Q: The target is the bacterial ATP synthase epsilon chain: MKFFLEIITPERLAYKDEVDMVTAPTARGIIGVLAHHVPLFTRLLDGEVKITKGSEEFFLAIGGGFMEVTKDRVSILVTRAVHARELNEVEIKKAESRARDALSRGVKGAELVEAQSLLRRTLLEMKVVRRKRLVIH

The starting nanobody is: EVQLVESGGGLVQAGGSLRLSCAASGSISNTKYSGWYRQAPGKQRVVVASINKDGRTGYSNSVKGRFTISRDNAKNTVYLQMNSLKPEDTAVYYCWLLDKSDNLYWGQGTQVTVSS

Modelled complex:
Amino acid sequence: MKFFLEIITPERLAYKDEVDMVTAPTARGIIGVLAHHVPLFTRLLDGEVKITKGSEEFFLAIGGGFMEVTKDRVSILVTRAVHARELNEVEIKKAESRARDALSRGVKGAELVEAQSLLRRTLLEMKVVRRKRLVIH
Amino acid sequence: EVQLVESGGGLVQAGGSLRLSCAASGSISNTKYSGWYRQAPGKQRVVVASINKDGRTGYSNSVKGRFTISRDNAKNTVYLQMNSLKPEDTAVYYCWLLDKSDNLYWGQGTQVTVSS
Repeated sequence: MKFFLEIITPERLAYKDEVDMVTAPTARGIIGVLAHHVPLFTRLLDGEVKITKGSEEFFLAIGGGFMEVTKDRVSILVTRAVHARELNEVEIKKAESRARDALSRGVKGAELVEAQSLLRRTLLEMKVVRRKRLVIH
Repeated sequence: EVQLVESGGGLVQAGGSLRLSCAASGSISNTKYSGWYRQAPGKQRVVVASINKDGRTGYSNSVKGRFTISRDNAKNTVYLQMNSLKPEDTAVYYCWLLDKSDNLYWGQGTQVTVSS
């Protein structure tokens, strides 16, 4: 049984389709949502979202935000959402190196927060991009 | 087409309050979601608060308990009441709206500056 899933970022509607299941990172742990799940409104953490549609699985790296579950719809509102097929491992490694270099230079204040956030994001994106390489037949 | 105009920003001391308004040029009764996000200098935009057509609300962890989003359909306006403001809340605040046809609209933003 399917339900309608939408994923919204400040820049775009990143995903919209009927799906079988969505798995998302919450403050209480990773939860899976199926059709006719009880109503739920919960905070999401930075992490991996998995979408199951038939025999296919889709993975996204998300920033934090919210998830609203209703009887026939799940809406995910997050600061960013990047599908695994949109990720480039070489570019992620470059961004990771830049973040690590900034941290090693001892940056402070806003620059420190930015470098820590970038590092966390690139580590998450590397995990997500590697998911597509592990899903082979 | 809907135009969004934010107002109510300004300079305030830590611990103070501001109320942001987002006036829409047309009816917001077709809105699936509306809300606020903010962008601090040098950072990406992040979600602050959201409200759906049924009045259900959501808040980021950093503002929960301090900020309240509300909506007045008769005035076509979305509000953000910001209490107990902190220097970390300094940012440009943007209103956004997603209608039932999946059109996404953004305001121009209003500056909020919280001094210590």

A: All structures and binding outcomes here are computed predictions, not measurements.

Q: Counting sequentially along the nanobody, D102 in CDR3 forms a salt bridge with target K16 but lies near the like-charged target E6. Is D102Q predicted to do anything to binding at all?

A: Yes, it weakens predicted binding. The variant cannot be placed reliably on the target, so its contacts are unknown. The salt bridge may matter in this starting context.

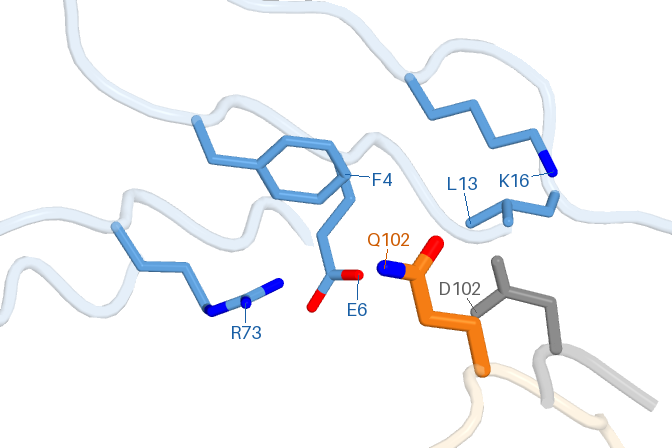
D102Q near target E6 and K16, with the old side chain gray, the new one orange and target residues blue. Here and below, any dashes link polar atoms that lie close in one sampled model; the discussion ignores those that don't recur across predictions.

Q: In CDR2, R56 grazes target P39 and E68, while L104 in CDR3 rests against target R12. Does R56N/L104N improve predicted binding?

A: No, it makes it worse, and no dependable pose emerges. Two shorter, polar side chains may give up useful packing, but neither can be singled out.

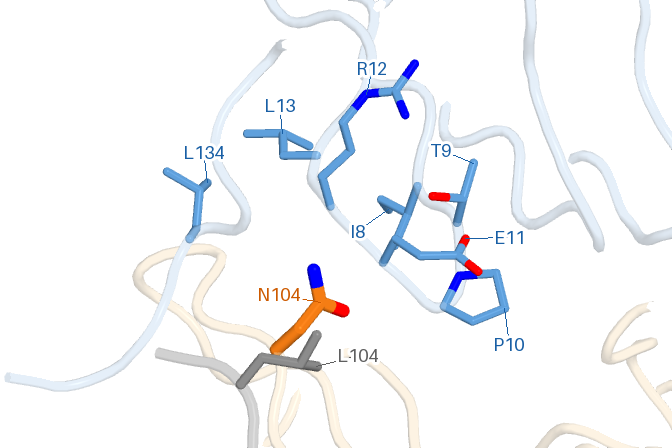
L104N beside target I8, P10 and R12.

Q: Y33 in CDR1 hydrogen-bonds to target E68 and S75, and both it and CDR3's W96 lie against target L77. Is Y33D/W96D something I'd regret ordering?

A: Probably; predicted binding gets worse, with no clear docking position. Aspartates likely make poor substitutes for aromatic rings beside a leucine and a negatively charged glutamate.

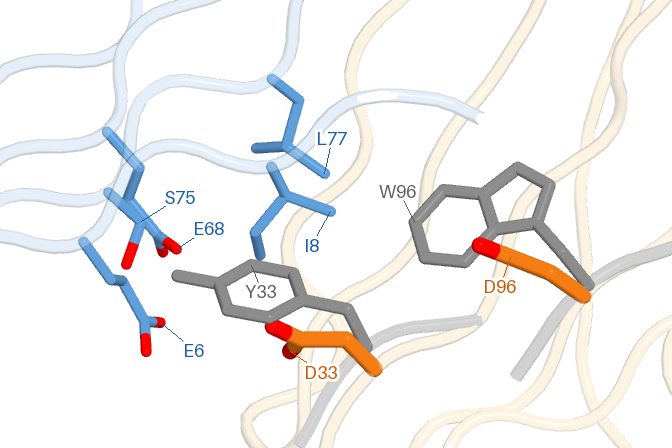
Y33D/W96D laid onto the baseline's pose, with target E68, S75 and L77.

Q: Y33F/S50R/L98R changes that same tyrosine, along with CDR2's S50, which brushes target F41, and CDR3's L98, which contacts target I8. Does it affect binding?

A: Yes, modelled binding weakens, and the pose is uncertain. Losing the tyrosine hydroxyl could cost hydrogen bonds, and either arginine could sit badly against hydrophobic neighbors.

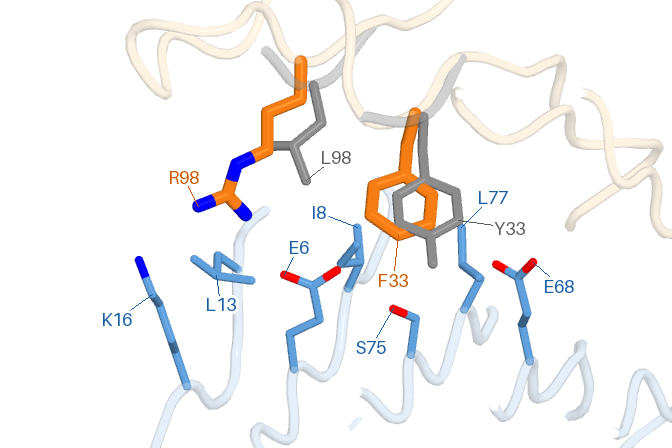
Y33F/L98R laid onto the baseline's pose, with target I8, E68 and S75.

Q: K32 in CDR1 forms a salt bridge with target E6, close to the positive target R73. T57 in CDR2 skims target F41. Does K32Q/T57L improve binding?

A: No, predicted binding is worse, and the new contacts can't be trusted. Losing the charge pair is a plausible cause, though this variant doesn't isolate it.

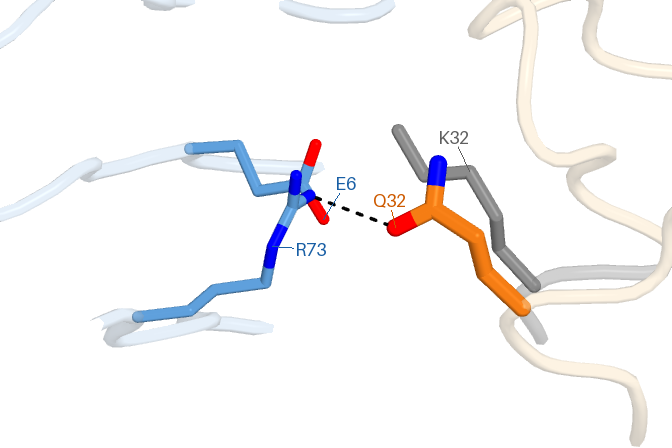
K32Q with target E6 and R73.

Q: G58 in CDR2 hardly reaches target F41 and F66. Would I regret ordering G58P?

A: Probably; binding is expected to get worse. There is no trustworthy pose to explain why, though proline may restrict a backbone that glycine leaves flexible.

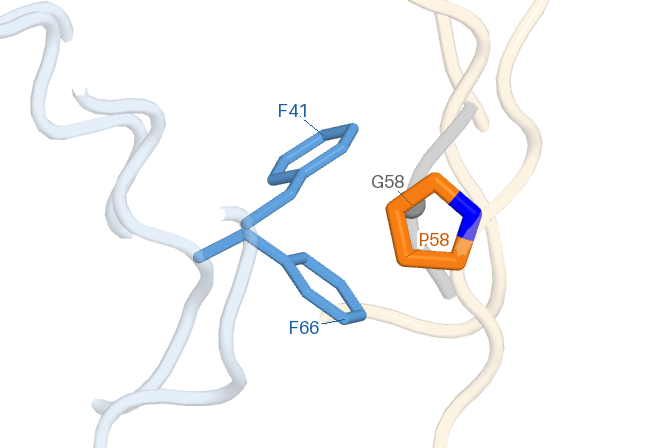
G58P beside target F41 and F66.

Q: L98M/D102G replaces the CDR3 residues touching target I8 and K16. Does it make any difference?

A: Yes, it weakens computed binding and leaves the placement unresolved. Glycine cannot keep the salt bridge, and both mutations add flexibility, which may unsettle the loop.

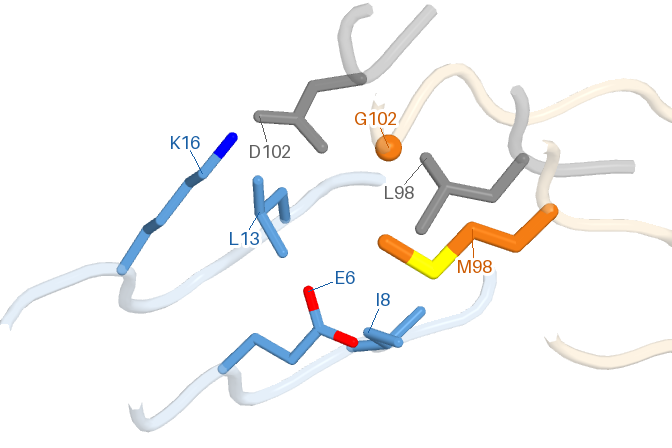
L98M/D102G with target E6, I8, L13 and K16.

Q: Does K32I, changing only the lysine paired with target E6, improve binding?

A: No, predicted binding worsens, without a convincing pose. This suggests that a positive charge here is useful despite target R73 nearby.

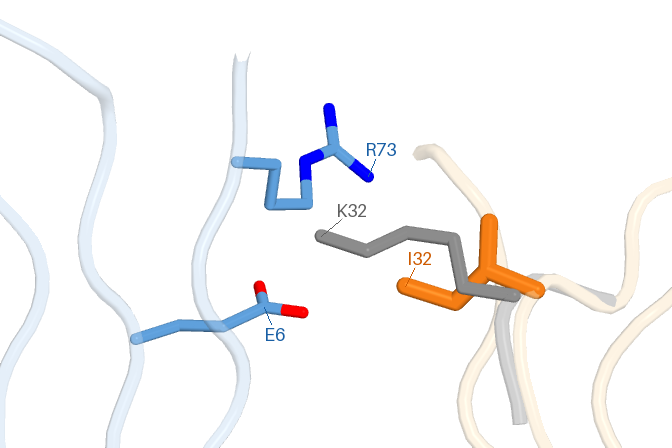
K32I laid onto the baseline's pose, with target E6 and R73.

Q: R56G/D102Y/L104F alters a glancing CDR2 contact and the CDR3 contacts with target K16 and R12. Would I regret that order?

A: Probably; modelled binding declines, and the arrangement is unclear. The added rings apparently don't compensate for whatever the original side chains provide.

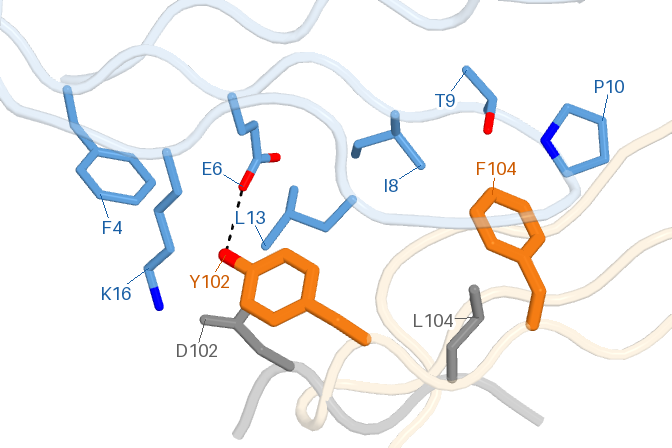
D102Y/L104F near target I8, L13 and K16.

Q: In CDR2, S50 lightly touches target F41, R56 target P39 and E68, and Y59 target R43 and F66. Does S50N/R56G/Y59N change binding?

A: Yes, it is predicted to weaken it, so the starting design remains the baseline. No reliable pose results, and such faint original contacts don't explain the loss.

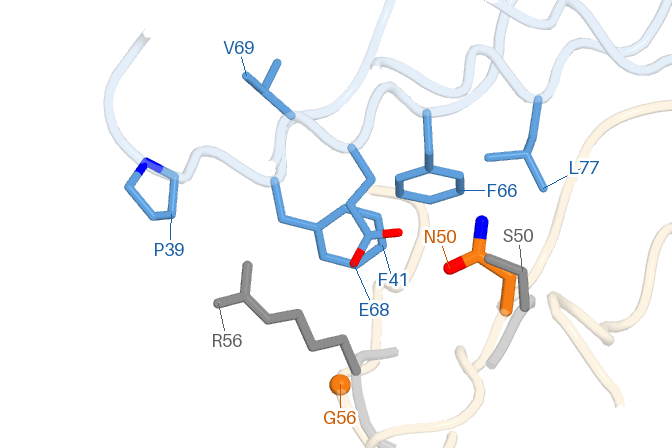
S50N/R56G near target P39, F41 and E68.

Q: K32R/S50P/G58I changes the partner of target E6 and two small CDR2 residues at the fringe of target F41. Does it improve binding?

A: Yes, predicted binding improves, and this becomes the baseline. R32 keeps the salt bridge, lies against target R73 despite their like charges, and hydrogen-bonds to target S75. P50 and I58 both press against target F41 and F66, and I58 also reaches target T42. Covering that aromatic patch with nonpolar side chains probably helps, but no single mutation can take the credit.

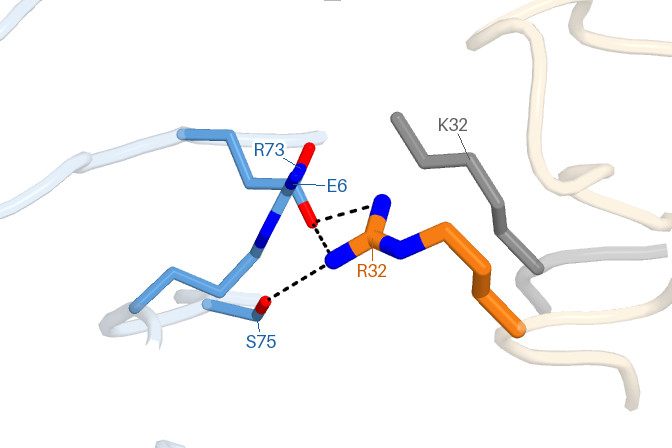
K32R with target E6, R73 and S75.

Q: The nanobody's T57 still only skims target F41. Would I regret ordering T57L alone?

A: Probably; predicted binding falls below the new baseline's. Leucine makes the same marginal contact, so it seems to add hydrophobic surface without burying it.

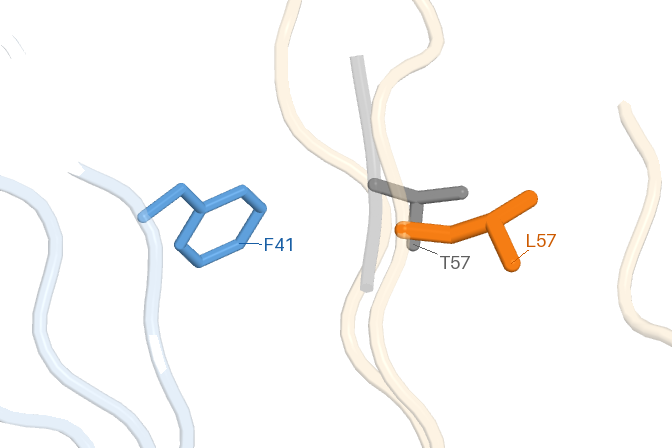
T57L beside target F41.

Q: L98 in CDR3 sits against target I8. Does L98Y do anything to binding?

A: Yes, it strengthens predicted binding and is carried forward. Y98 keeps that contact while touching and hydrogen-bonding to target E6, and the nanobody's D102 now meets target L13. Tyrosine likely suits this mixed surface by offering a ring to the isoleucine and a hydroxyl to the glutamate.

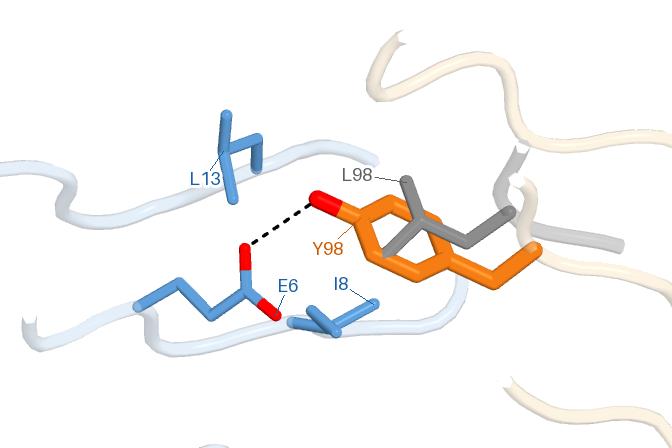
L98Y with target E6, I8 and L13.

Q: P50 in CDR2 nestles against target F41 and F66. Does P50Q improve binding?

A: No, it makes predicted binding far worse, so proline stays. Q50 touches target F66 and L77 but loses F41. Elsewhere, nanobody R45, N52 and D102 lose packing against target P10, E68 and L13, respectively. A longer, polar side chain in this hydrophobic spot may shift the whole interface.

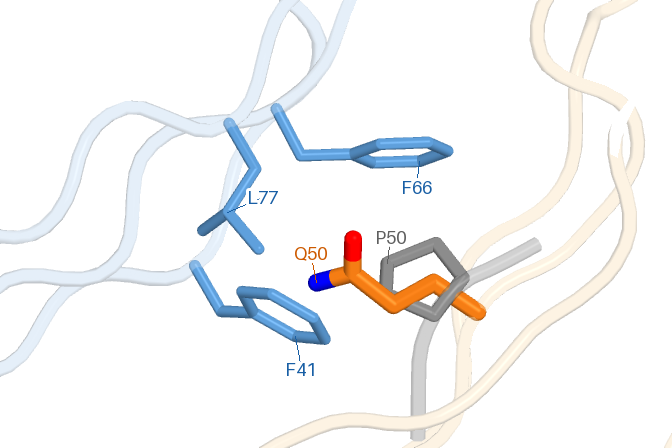
P50Q among target F41, F66 and L77.

Q: In CDR3, D102 pairs with target K16, touches target L13 and remains near target E6, while L104 now just grazes target T9 and P10. Is D102Q/L104Q something I'd regret ordering?

A: No, it improves predicted binding and becomes the baseline. Q102 gives up the salt bridge but hydrogen-bonds to target E6 and contacts target F4, L13 and K16. Q104 lies against target I8 and hydrogen-bonds to the backbone of target T9.

Nanobody K43 gains a salt bridge with target E114, and Q44 and P50 reach target T79 and L77, although nanobody W106 loses its hydrogen bond to the backbone of target P10. Trading repulsion for a hydrogen bond may help. Yet D102Q alone sets the starting design back, so any benefit seems to depend on Q104 or the mutations already adopted.

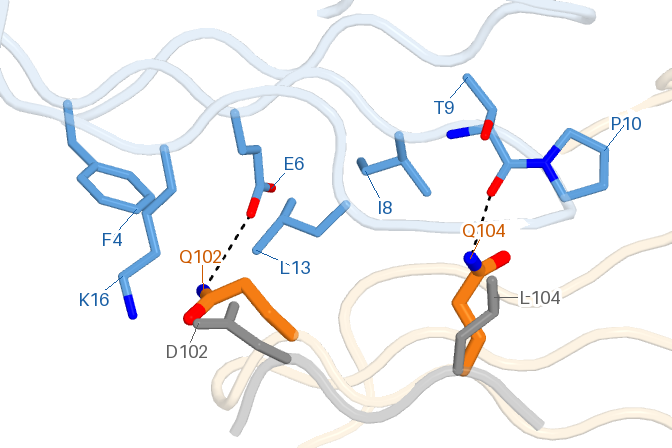
D102Q/L104Q with target F4, E6, I8, T9, L13 and K16.

Q: Nanobody T57 brushes target F41, I58 contacts target F41, T42, R43 and F66, and Q104 engages target I8 and T9. Does T57E/I58D/Q104L affect binding at all?

A: Yes, it greatly weakens predicted binding, and the baseline stands. E57 stays peripheral, D58 keeps only target F41 and F66, and L104 touches target I8 but loses the backbone hydrogen bond. Nanobody Y98 gains contact with target L13 and W106 regains its hydrogen bond, which isn't enough. A charge against the aromatic patch is a likely cost, though the three effects can't be separated.

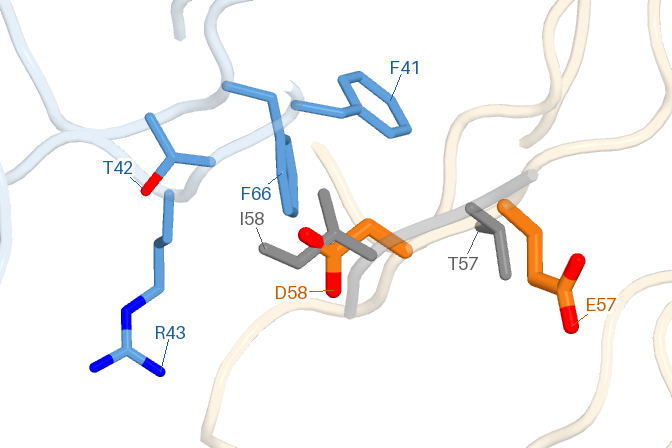
T57E/I58D with target F41, T42, R43 and F66.

Q: Which design comes out best overall?

A: The one carrying K32R/S50P/G58I/L98Y/D102Q/L104Q. It has a confidently modelled interface and is predicted to bind far better than the start.

Its sequence is: EVQLVESGGGLVQAGGSLRLSCAASGSISNTRYSGWYRQAPGKQRVVVAPINKDGRTIYSNSVKGRFTISRDNAKNTVYLQMNSLKPEDTAVYYCWLYDKSQNQYWGQGTQVTVSS

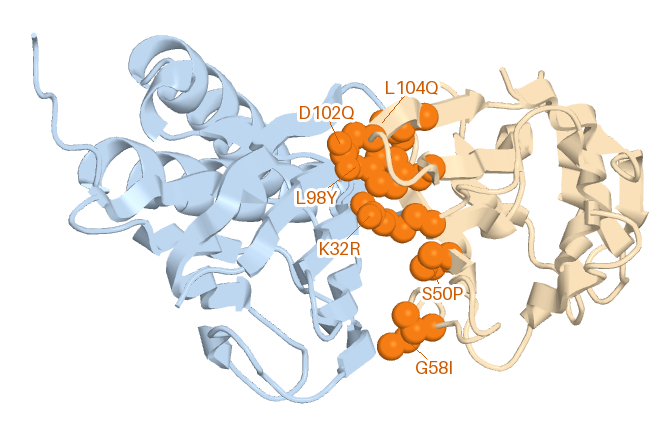
The whole final complex, with the target pale blue, the nanobody pale orange and side chains that differ from the start as orange spheres.

Q: What does this target want from a binder?

A: The predictions favor nonpolar side chains over target F41 and F66, here proline at nanobody position 50 and isoleucine at 58. Around target E6, they favor a positive charge at 32 and a hydrogen-bonding aromatic at 98. With those in place, they favor glutamines at 102 and 104 together, reaching target E6 and the backbone of target T9.

The nanobody's retained Y33 and W96 cover target L77, while its Y33 and N52 hydrogen-bond to target E68. Framework residues Y37, R45 and W106 gather around target P10, though no variant tests them.

The predictions argue against glutamine at 50, isoleucine at 32, leucine at 57 and proline at 58. Less directly, because the evidence comes from combined mutations, they also disfavor charged side chains against the target's hydrophobic patches, at nanobody positions 33, 50, 58, 96 and 98.